Interviewer: What chemical problem does this site pose?

Designer: The target, bacterial very short patch repair endonuclease, presents a surface where arginines and lysines mingle with aromatic rings. A binder must cover the greasy parts while accommodating the charges beside them. All structures and binding effects here are computed estimates, with no experiment behind them.

Interviewer: The target sequence is MDKVSSTQRSWIMSRVRSQNSQAELVVRRLIYSMGFRYRLHRKDLPGKPDIVLARLKCVVFVNGCFWHQHRCKRGNRRPASNREYWIKKLQRNVSRDRLNIAKLKKQGWAVLVVWECQTAQRGGERLKRVVSKFLANRGQRPIKARP

The starting minibinder, our initial lead, is MLKKLKQAALNLFYQVEKNFDAEDSKFMLDYFKSELKYIKKDFMKKSPDGKKIKKGVKKYKKEFEKHYKKGDLAGYLKWLESQ

Backbone model:
């Protein structure tokens, strides 16, 4: 059964060059401005996190509010038609998110989820504090060790 | 304003690219239209020139429908980037 047009297959192949959402760029620029180095999209990690800071053993997901059912105005919206499809699709995404985060934590990764709506706020100070706190907690040395 | 509208349309298209697979392709139009309606609503609140916003959103919606019907989403991306 041919459910994928040749155009969509061509589009999928071209997206390697166009995976820079506005929300992802905001978060990447913020992390870079704080002096941290990162890699993008480690394929070997559960959920293929958007940003990987290997030295700190941290990952950051930048999630679309609609697609991952964030409890905000954007995340609560649904298309008017095909409601059964949308309910199932979005529930599957949330279940997959939970499993991937659990797998990452079991492997010793700290996980931060940044929501799309958090990247759209003017000034970005709230997002800056959230990201800074997350990275600072992982950059601290262990509590004073006993000899 | 129209530059920010274009960026919103590009971000919307990237959400389509990220989240739809082959089995979902018939639901792309529902999603795109629904999100453009909300984008229009948001921009109308922020812009003194509602006519330009309405015209821009109508253009982006019409071109998506055209390319979607042809199975040419890569072409839509090229068109959108040229706006």
């Amino acid at each position: 059964m041919d459910k994928v047009s040749s155009t969509q297959r061509s589009w999928i192949m071209s997206r390697v060059r166009s995976q820079n959402s506005q929300a992802e760029l905001v978060v990447r620029r913020l992390i870079y401005s704080m002096g941290f180095r990162y890699r993008l999209h480690r394929k070997d990690l559960p959920g293929k996190p958007d940003i990987v800071l290997a030295r700190l053993k941290c990952v950051v997901f930048v999630n679309g509010c609609f697609w991952h059912q964030h409890r905000c105005k954007r995340g609560n919206r649904r298309p008017a038609s095909n409601r059964e499809y949308w309910i199932k699709k979005l529930q599957r995404n949330v279940s997959r998110d939970r499993l991937n985060i659990a797998k990452l934590k079991k492997q010793g990764w700290a996980v931060l989820v940044v929501w799309e709506c958090q990247t759209a706020q003017r000034g970005g100070e709230r997002l800056k504090r959230v990201v800074s706190k997350f990275l600072a907690n992982r950059g601290q040395r262990p509590i004073k060790a006993r000899p | 304003m129209l530059k920010k509208l274009k960026q919103a349309a590009l971000n919307l298209f990237y959400q389509v690219e990220k989240n739809f697979d082959a089995e979902d392709s018939k639901f792309m139009l529902d999603y795109f239209k629904s999100e453009l309606k909300y984008i229009k609503k948001d921009f109308m609140k922020k812009s003194p020139d509602g006519k330009k916003i309405k015209k821009g959103v109508k253009k982006y919606k019409k071109e998506f429908e055209k390319h979607y019907k042809k199975g040419d989403l890569a072409g839509y991306l090229k068109w959108l980037e040229s706006q």

What happens with Phe20Leu and Tyr38His?

Designer: The pair is predicted to be harmless but no improvement, so the start stays. Binder loop residue 20 leaves target Trp67 and Trp86 for Trp11 and a backbone hydrogen bond to Arg15 as the pose shifts. On helix 2, histidine keeps tyrosine's contact with target Arg77.

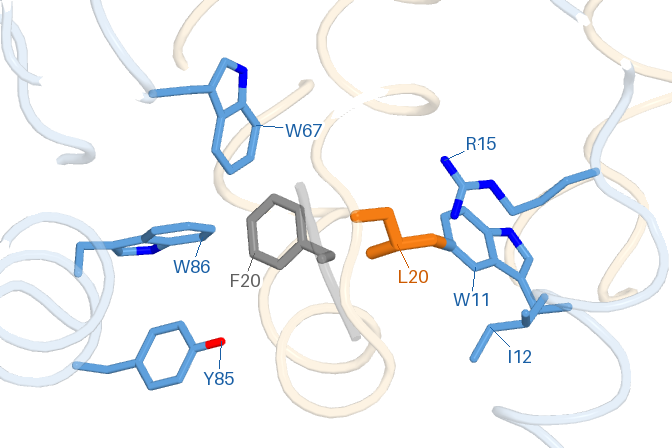
Phe20Leu near target Trp11, Arg15, Trp67 and Trp86, with the old side chain gray, the new one orange and target residues blue. Each close-up shows one of several predicted models, with close polar atoms joined by dashes; the text counts only contacts that most of the models share.

Interviewer: And Val16Ile with Ser25Met?

Designer: This step is predicted to be helpful and becomes the current lead. On helix 1, valine only grazes target Trp11, whereas isoleucine rests against Met13. On helix 2, methionine reaches target Arg9, where serine has no stable partner. Added nonpolar surface may help, though the pose also moves.

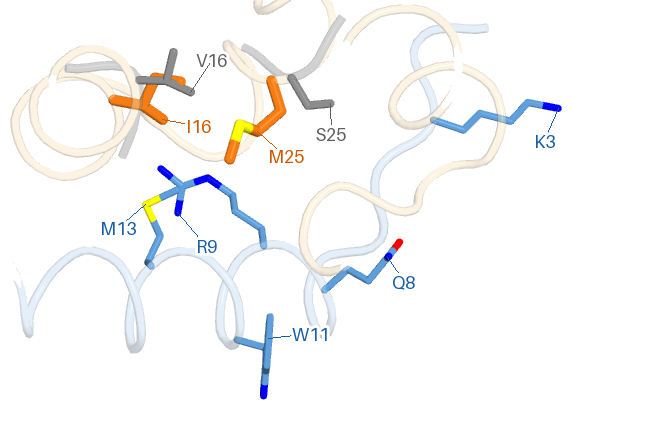
Ser25Met and Val16Ile near target Arg9, Trp11 and Met13.

Interviewer: What about Tyr68His and Leu77Val?

Designer: They are predicted to be harmless, without a gain, and are not kept. Position 68, on helix 3, loses a glancing contact with target Lys3. Position 77, on helix 4, leaves target Arg15 and just brushes Ile12. The contacts don't explain why these losses are tolerated.

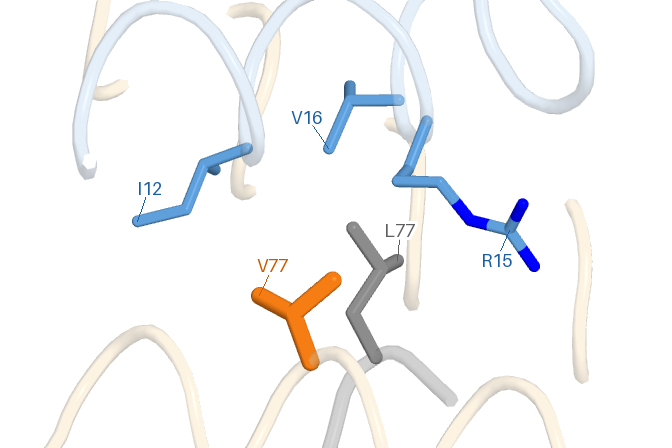
Leu77Val near target Ile12, Arg15 and Val16.

Interviewer: How do Met25Glu and Phe27Tyr fare?

Designer: Predicted to be helpful, both join the current lead. Glutamate turns simple packing against target Arg9 into a salt bridge. Tyrosine, also on helix 2, keeps phenylalanine's contacts with target Asn82, Tyr85 and Trp86. Charge pairing is a plausible reason, but neither substitution is isolated.

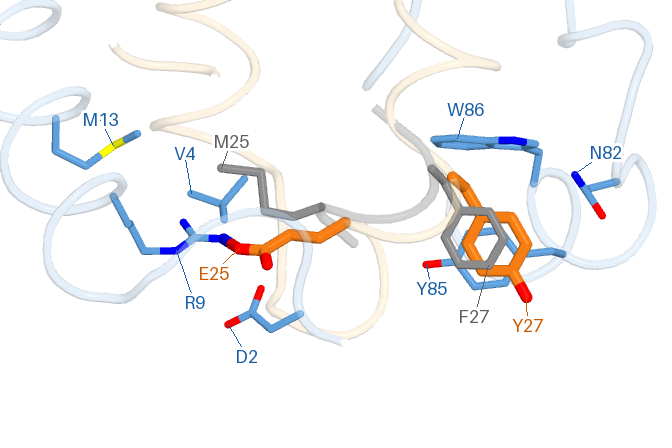
Phe27Tyr and Met25Glu near target Arg9, Asn82, Tyr85 and Trp86.

Interviewer: What of Tyr38His with Ala74His?

Designer: That is predicted to be harmful, so the current lead stands. Binder Tyr38 spans target Lys73, Arg74 and Arg77, while histidine retains only Arg77. On helix 4, Ala74 fits against target Gln8 and Trp11, but histidine merely skims Val16. Its bulk may contribute to the accompanying shift in pose.

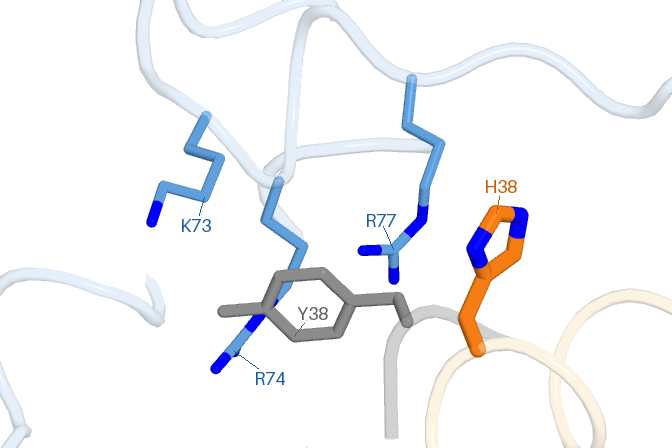
Tyr38His near target Lys73, Arg74 and Arg77.

Interviewer: Suppose Lys26Pro accompanies Tyr38His and Ala74His?

Designer: The trio is also predicted to be harmful and is dropped. Both histidines again lose packing, and the pose moves. Neither residue at binder position 26 holds a target contact, though proline could disturb helix 2.

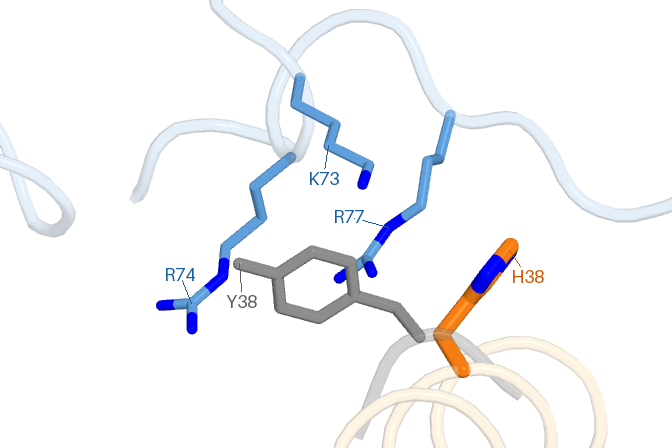
Tyr38His beside target Lys73, Arg74 and Arg77.

Interviewer: And Glu25Ala with Tyr27Phe?

Designer: This step is predicted to be very harmful, and neither is kept. Alanine touches target Asp2 but gives up the Arg9 salt bridge. Phenylalanine keeps target Asn82 and Tyr85 but loses Trp86. Either loss could matter.

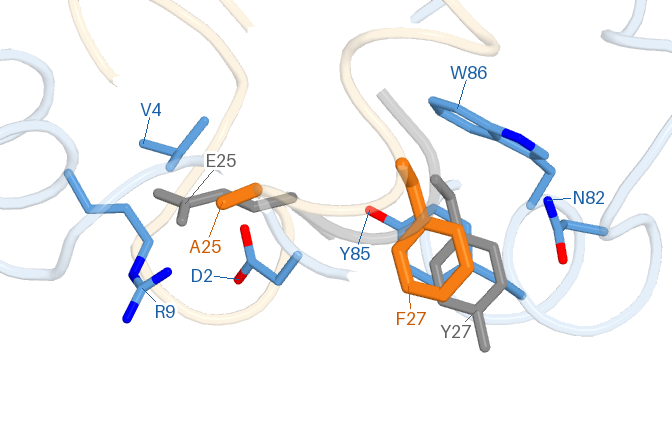
Tyr27Phe and Glu25Ala near target Asp2, Arg9, Tyr85 and Trp86.

Interviewer: What do Gln15Val and Lys18Arg do on helix 1?

Designer: They are predicted to be harmful and are set aside. Valine still lies against target Trp67. Arginine preserves the salt bridges to target Glu24 and Asp50, but not lysine's hydrogen bond to the Val62 backbone. Keeping a charge need not keep the geometry.

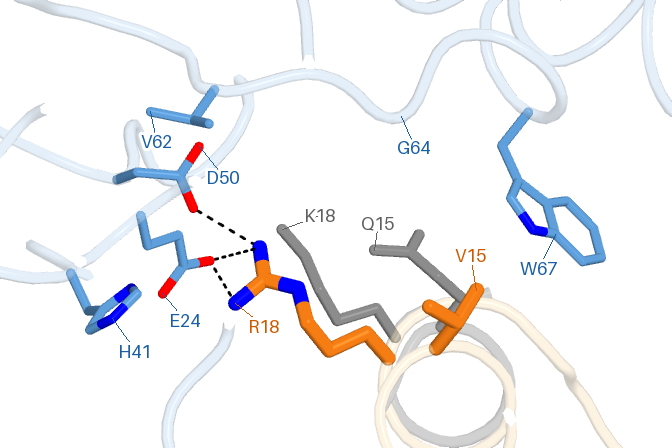
Lys18Arg and Gln15Val near target Glu24, Asp50, Val62 and Trp67.

Interviewer: How about Leu10Tyr, Glu35Ala and Tyr38Phe?

Designer: Together they are predicted to be strongly harmful, leaving the current lead unchanged. Position 10, on helix 1, goes from grazing target Gln19 to resting on Asn20, and phenylalanine retains the packing at 38. Alanine on helix 2, however, loses target Phe66 and the salt bridges to Arg74 and Arg77. Leaving those arginines without that acid is a likely cost.

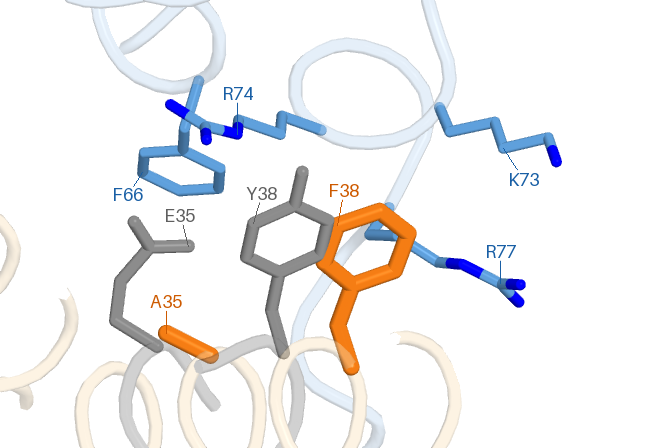
Tyr38Phe and Glu35Ala near target Phe66, Arg74 and Arg77.

Interviewer: And Tyr27His with Lys78Glu?

Designer: This pair is predicted to be harmful and is discarded. The smaller ring at 27 loses target Trp86, while position 78, on helix 4, trades packing against target Trp11 for a salt bridge to Arg17. The new charge pair apparently cannot offset the losses.

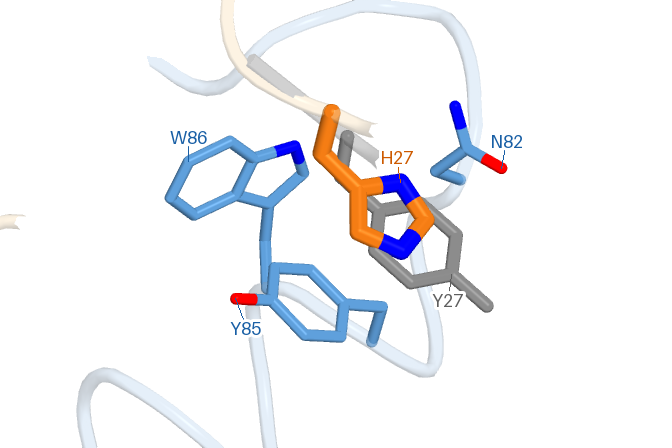
Tyr27His near target Asn82, Tyr85 and Trp86.

Interviewer: What follows from Asp24Tyr, Tyr31Phe and Gly71Leu?

Designer: The predicted effect is very harmful, so none carries forward. On helix 2, binder Asp24 hydrogen-bonds to target Tyr85 and pairs with Lys89, whereas tyrosine hardly meets Tyr85. Phenylalanine at 31 keeps the aromatic packing but lacks the hydroxyl to bond with target Trp67. Loop residue 71 retains its backbone bond to target Gln8 and adds contact with Lys3. The lost polar interactions may be responsible.

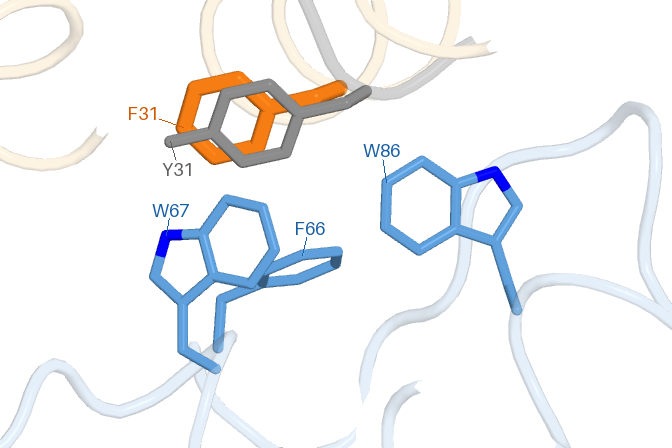
Tyr31Phe near target Phe66, Trp67 and Trp86.

Interviewer: What about Asn19Gln and Glu25Ile?

Designer: They are predicted to be severely harmful, and the current lead stays. The longer amide on helix 1 keeps target Trp67 and Lys89 but loses a hydrogen bond to His68. Isoleucine touches target Val4 instead of pairing with Arg9, again suggesting that the acid matters.

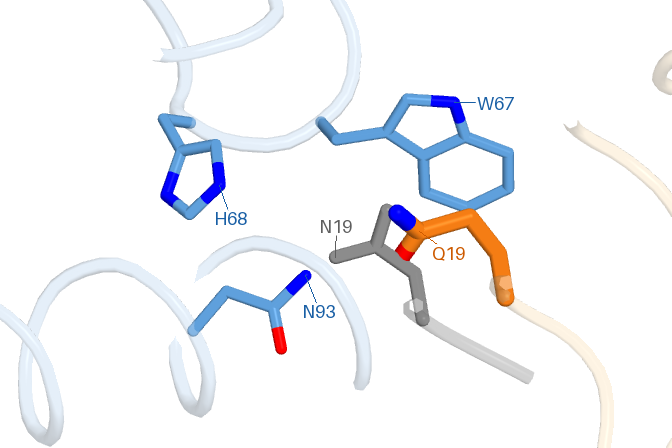
Asn19Gln near target Trp67, His68 and Asn93.

Interviewer: And Tyr38Ile with Gly71His?

Designer: This step too is predicted to be very harmful and is dropped. Isoleucine keeps target Arg74 and Arg77 but misses Lys73, and histidine loses the backbone bond to target Gln8. Glycine may allow a loop shape that suits histidine poorly, although leucine there keeps the bond.

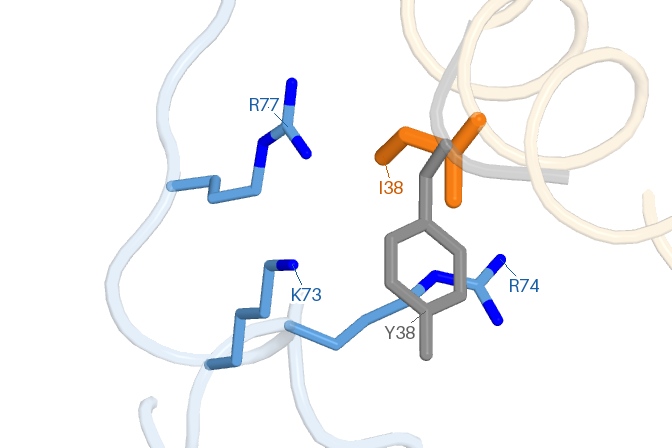
Tyr38Ile near target Lys73, Arg74 and Arg77.

Interviewer: How do Glu17Met, Phe20Leu and Glu35Asp fare?

Designer: They are predicted to be helpful, and all enter the current lead. Methionine on helix 1 gives up a salt bridge to target Arg17 but adds Ile12 to its contacts with Met13 and Val16. Leucine keeps target Trp67, gaining Trp86 and a backbone bond to Arg9. Aspartate still pairs with target Arg74 but loses Arg77 and Phe66. Better hydrophobic coverage may outweigh the lost salt bridges, though no substitution can be credited alone.

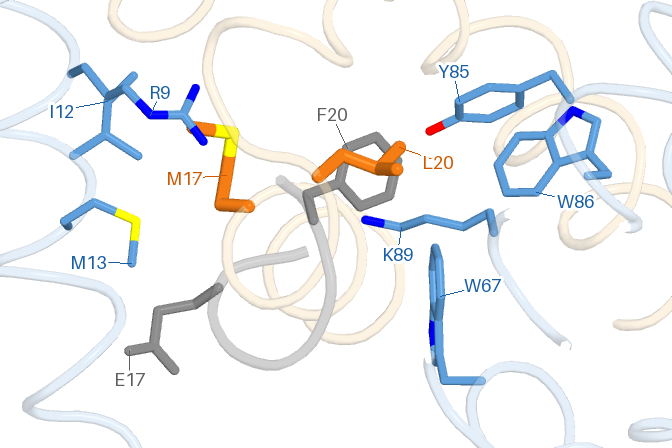
Glu17Met and Phe20Leu near target Ile12, Met13, Trp67 and Trp86, with the old binder laid onto the new pose.

Interviewer: What about Gln15Trp, Glu25Met and Asp30Glu?

Designer: The combination is predicted to be harmful and is not kept. Tryptophan replaces a hydrogen bond to target Trp67 with broad packing and a bond to Glu116. Glutamate at 30, on helix 2, adds hydrogen bonding to target Ser81 but stops packing against Trp86. Methionine loses the target Arg9 salt bridge and the Val4 backbone bond, which may outweigh those gains.

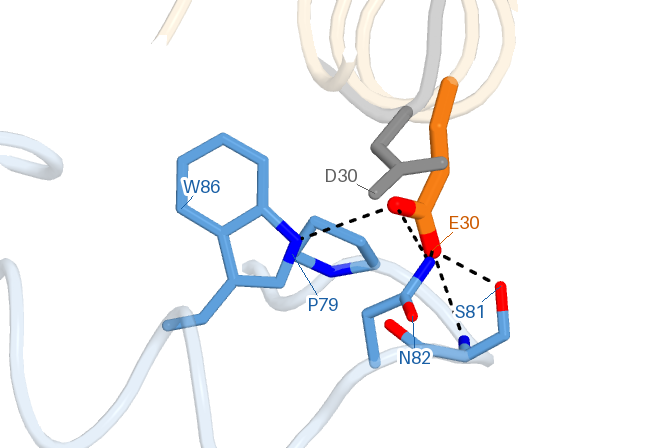
Asp30Glu near target Pro79, Ser81, Asn82 and Trp86.

Interviewer: And Tyr27Phe with Leu73Ala?

Designer: These are predicted to be harmful, so the current lead holds. Phenylalanine keeps tyrosine's packing partners. On helix 4, alanine loses leucine's firm contact with target Val4 and its backbone bond to Gln8. Nearby backbone bonds also disappear, suggesting a looser fit around the target's N-terminus.

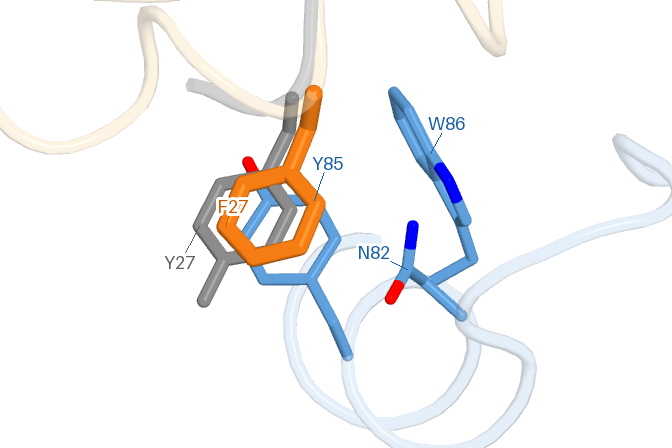
Tyr27Phe near target Asn82, Tyr85 and Trp86.

Interviewer: Which design comes out best overall?

Designer: The one carrying Val16Ile, Glu17Met, Phe20Leu, Ser25Glu, Phe27Tyr and Glu35Asp. It is predicted to be far better than the start, with a confidently modeled interface. Its sequence is MLKKLKQAALNLFYQIMKNLDAEDEKYMLDYFKSDLKYIKKDFMKKSPDGKKIKKGVKKYKKEFEKHYKKGDLAGYLKWLESQ

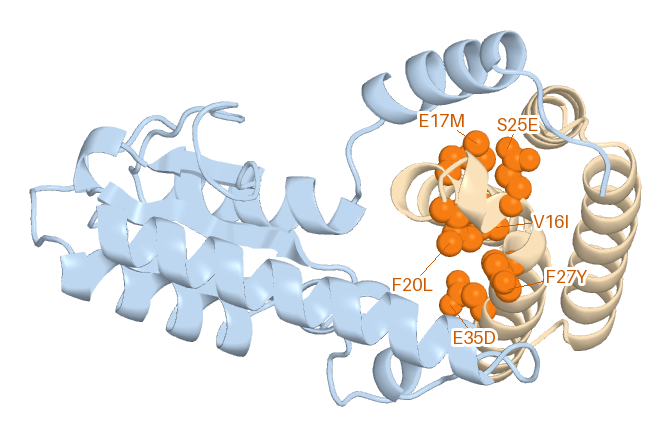
The final complex, with the target pale blue, the binder pale orange and side chains that differ from the start as orange spheres.

Interviewer: So what does this target want from a binder?

Designer: Since substitutions come in groups, individual preferences are inferences. The predictions favor nonpolar side chains at binder positions 17 and 20, covering target Ile12, Met13, Trp67 and Trp86, and tyrosines at 27 and 31 against the target's aromatic cluster. Around these, they favor acids at binder positions 24, 25 and 35, facing target Lys89, Arg9 and Arg74 respectively. Every step that removes binder Glu25 is predicted to be harmful.

They also favor keeping binder Lys18 and Asn19 on helix 1, Tyr38 against the target's arginines, and Gly71, Leu73 and a small Ala74 against its N-terminal region. They disfavor replacing those three acids with uncharged residues, crowding positions 71 and 74, and gaining new contacts at the expense of these anchors.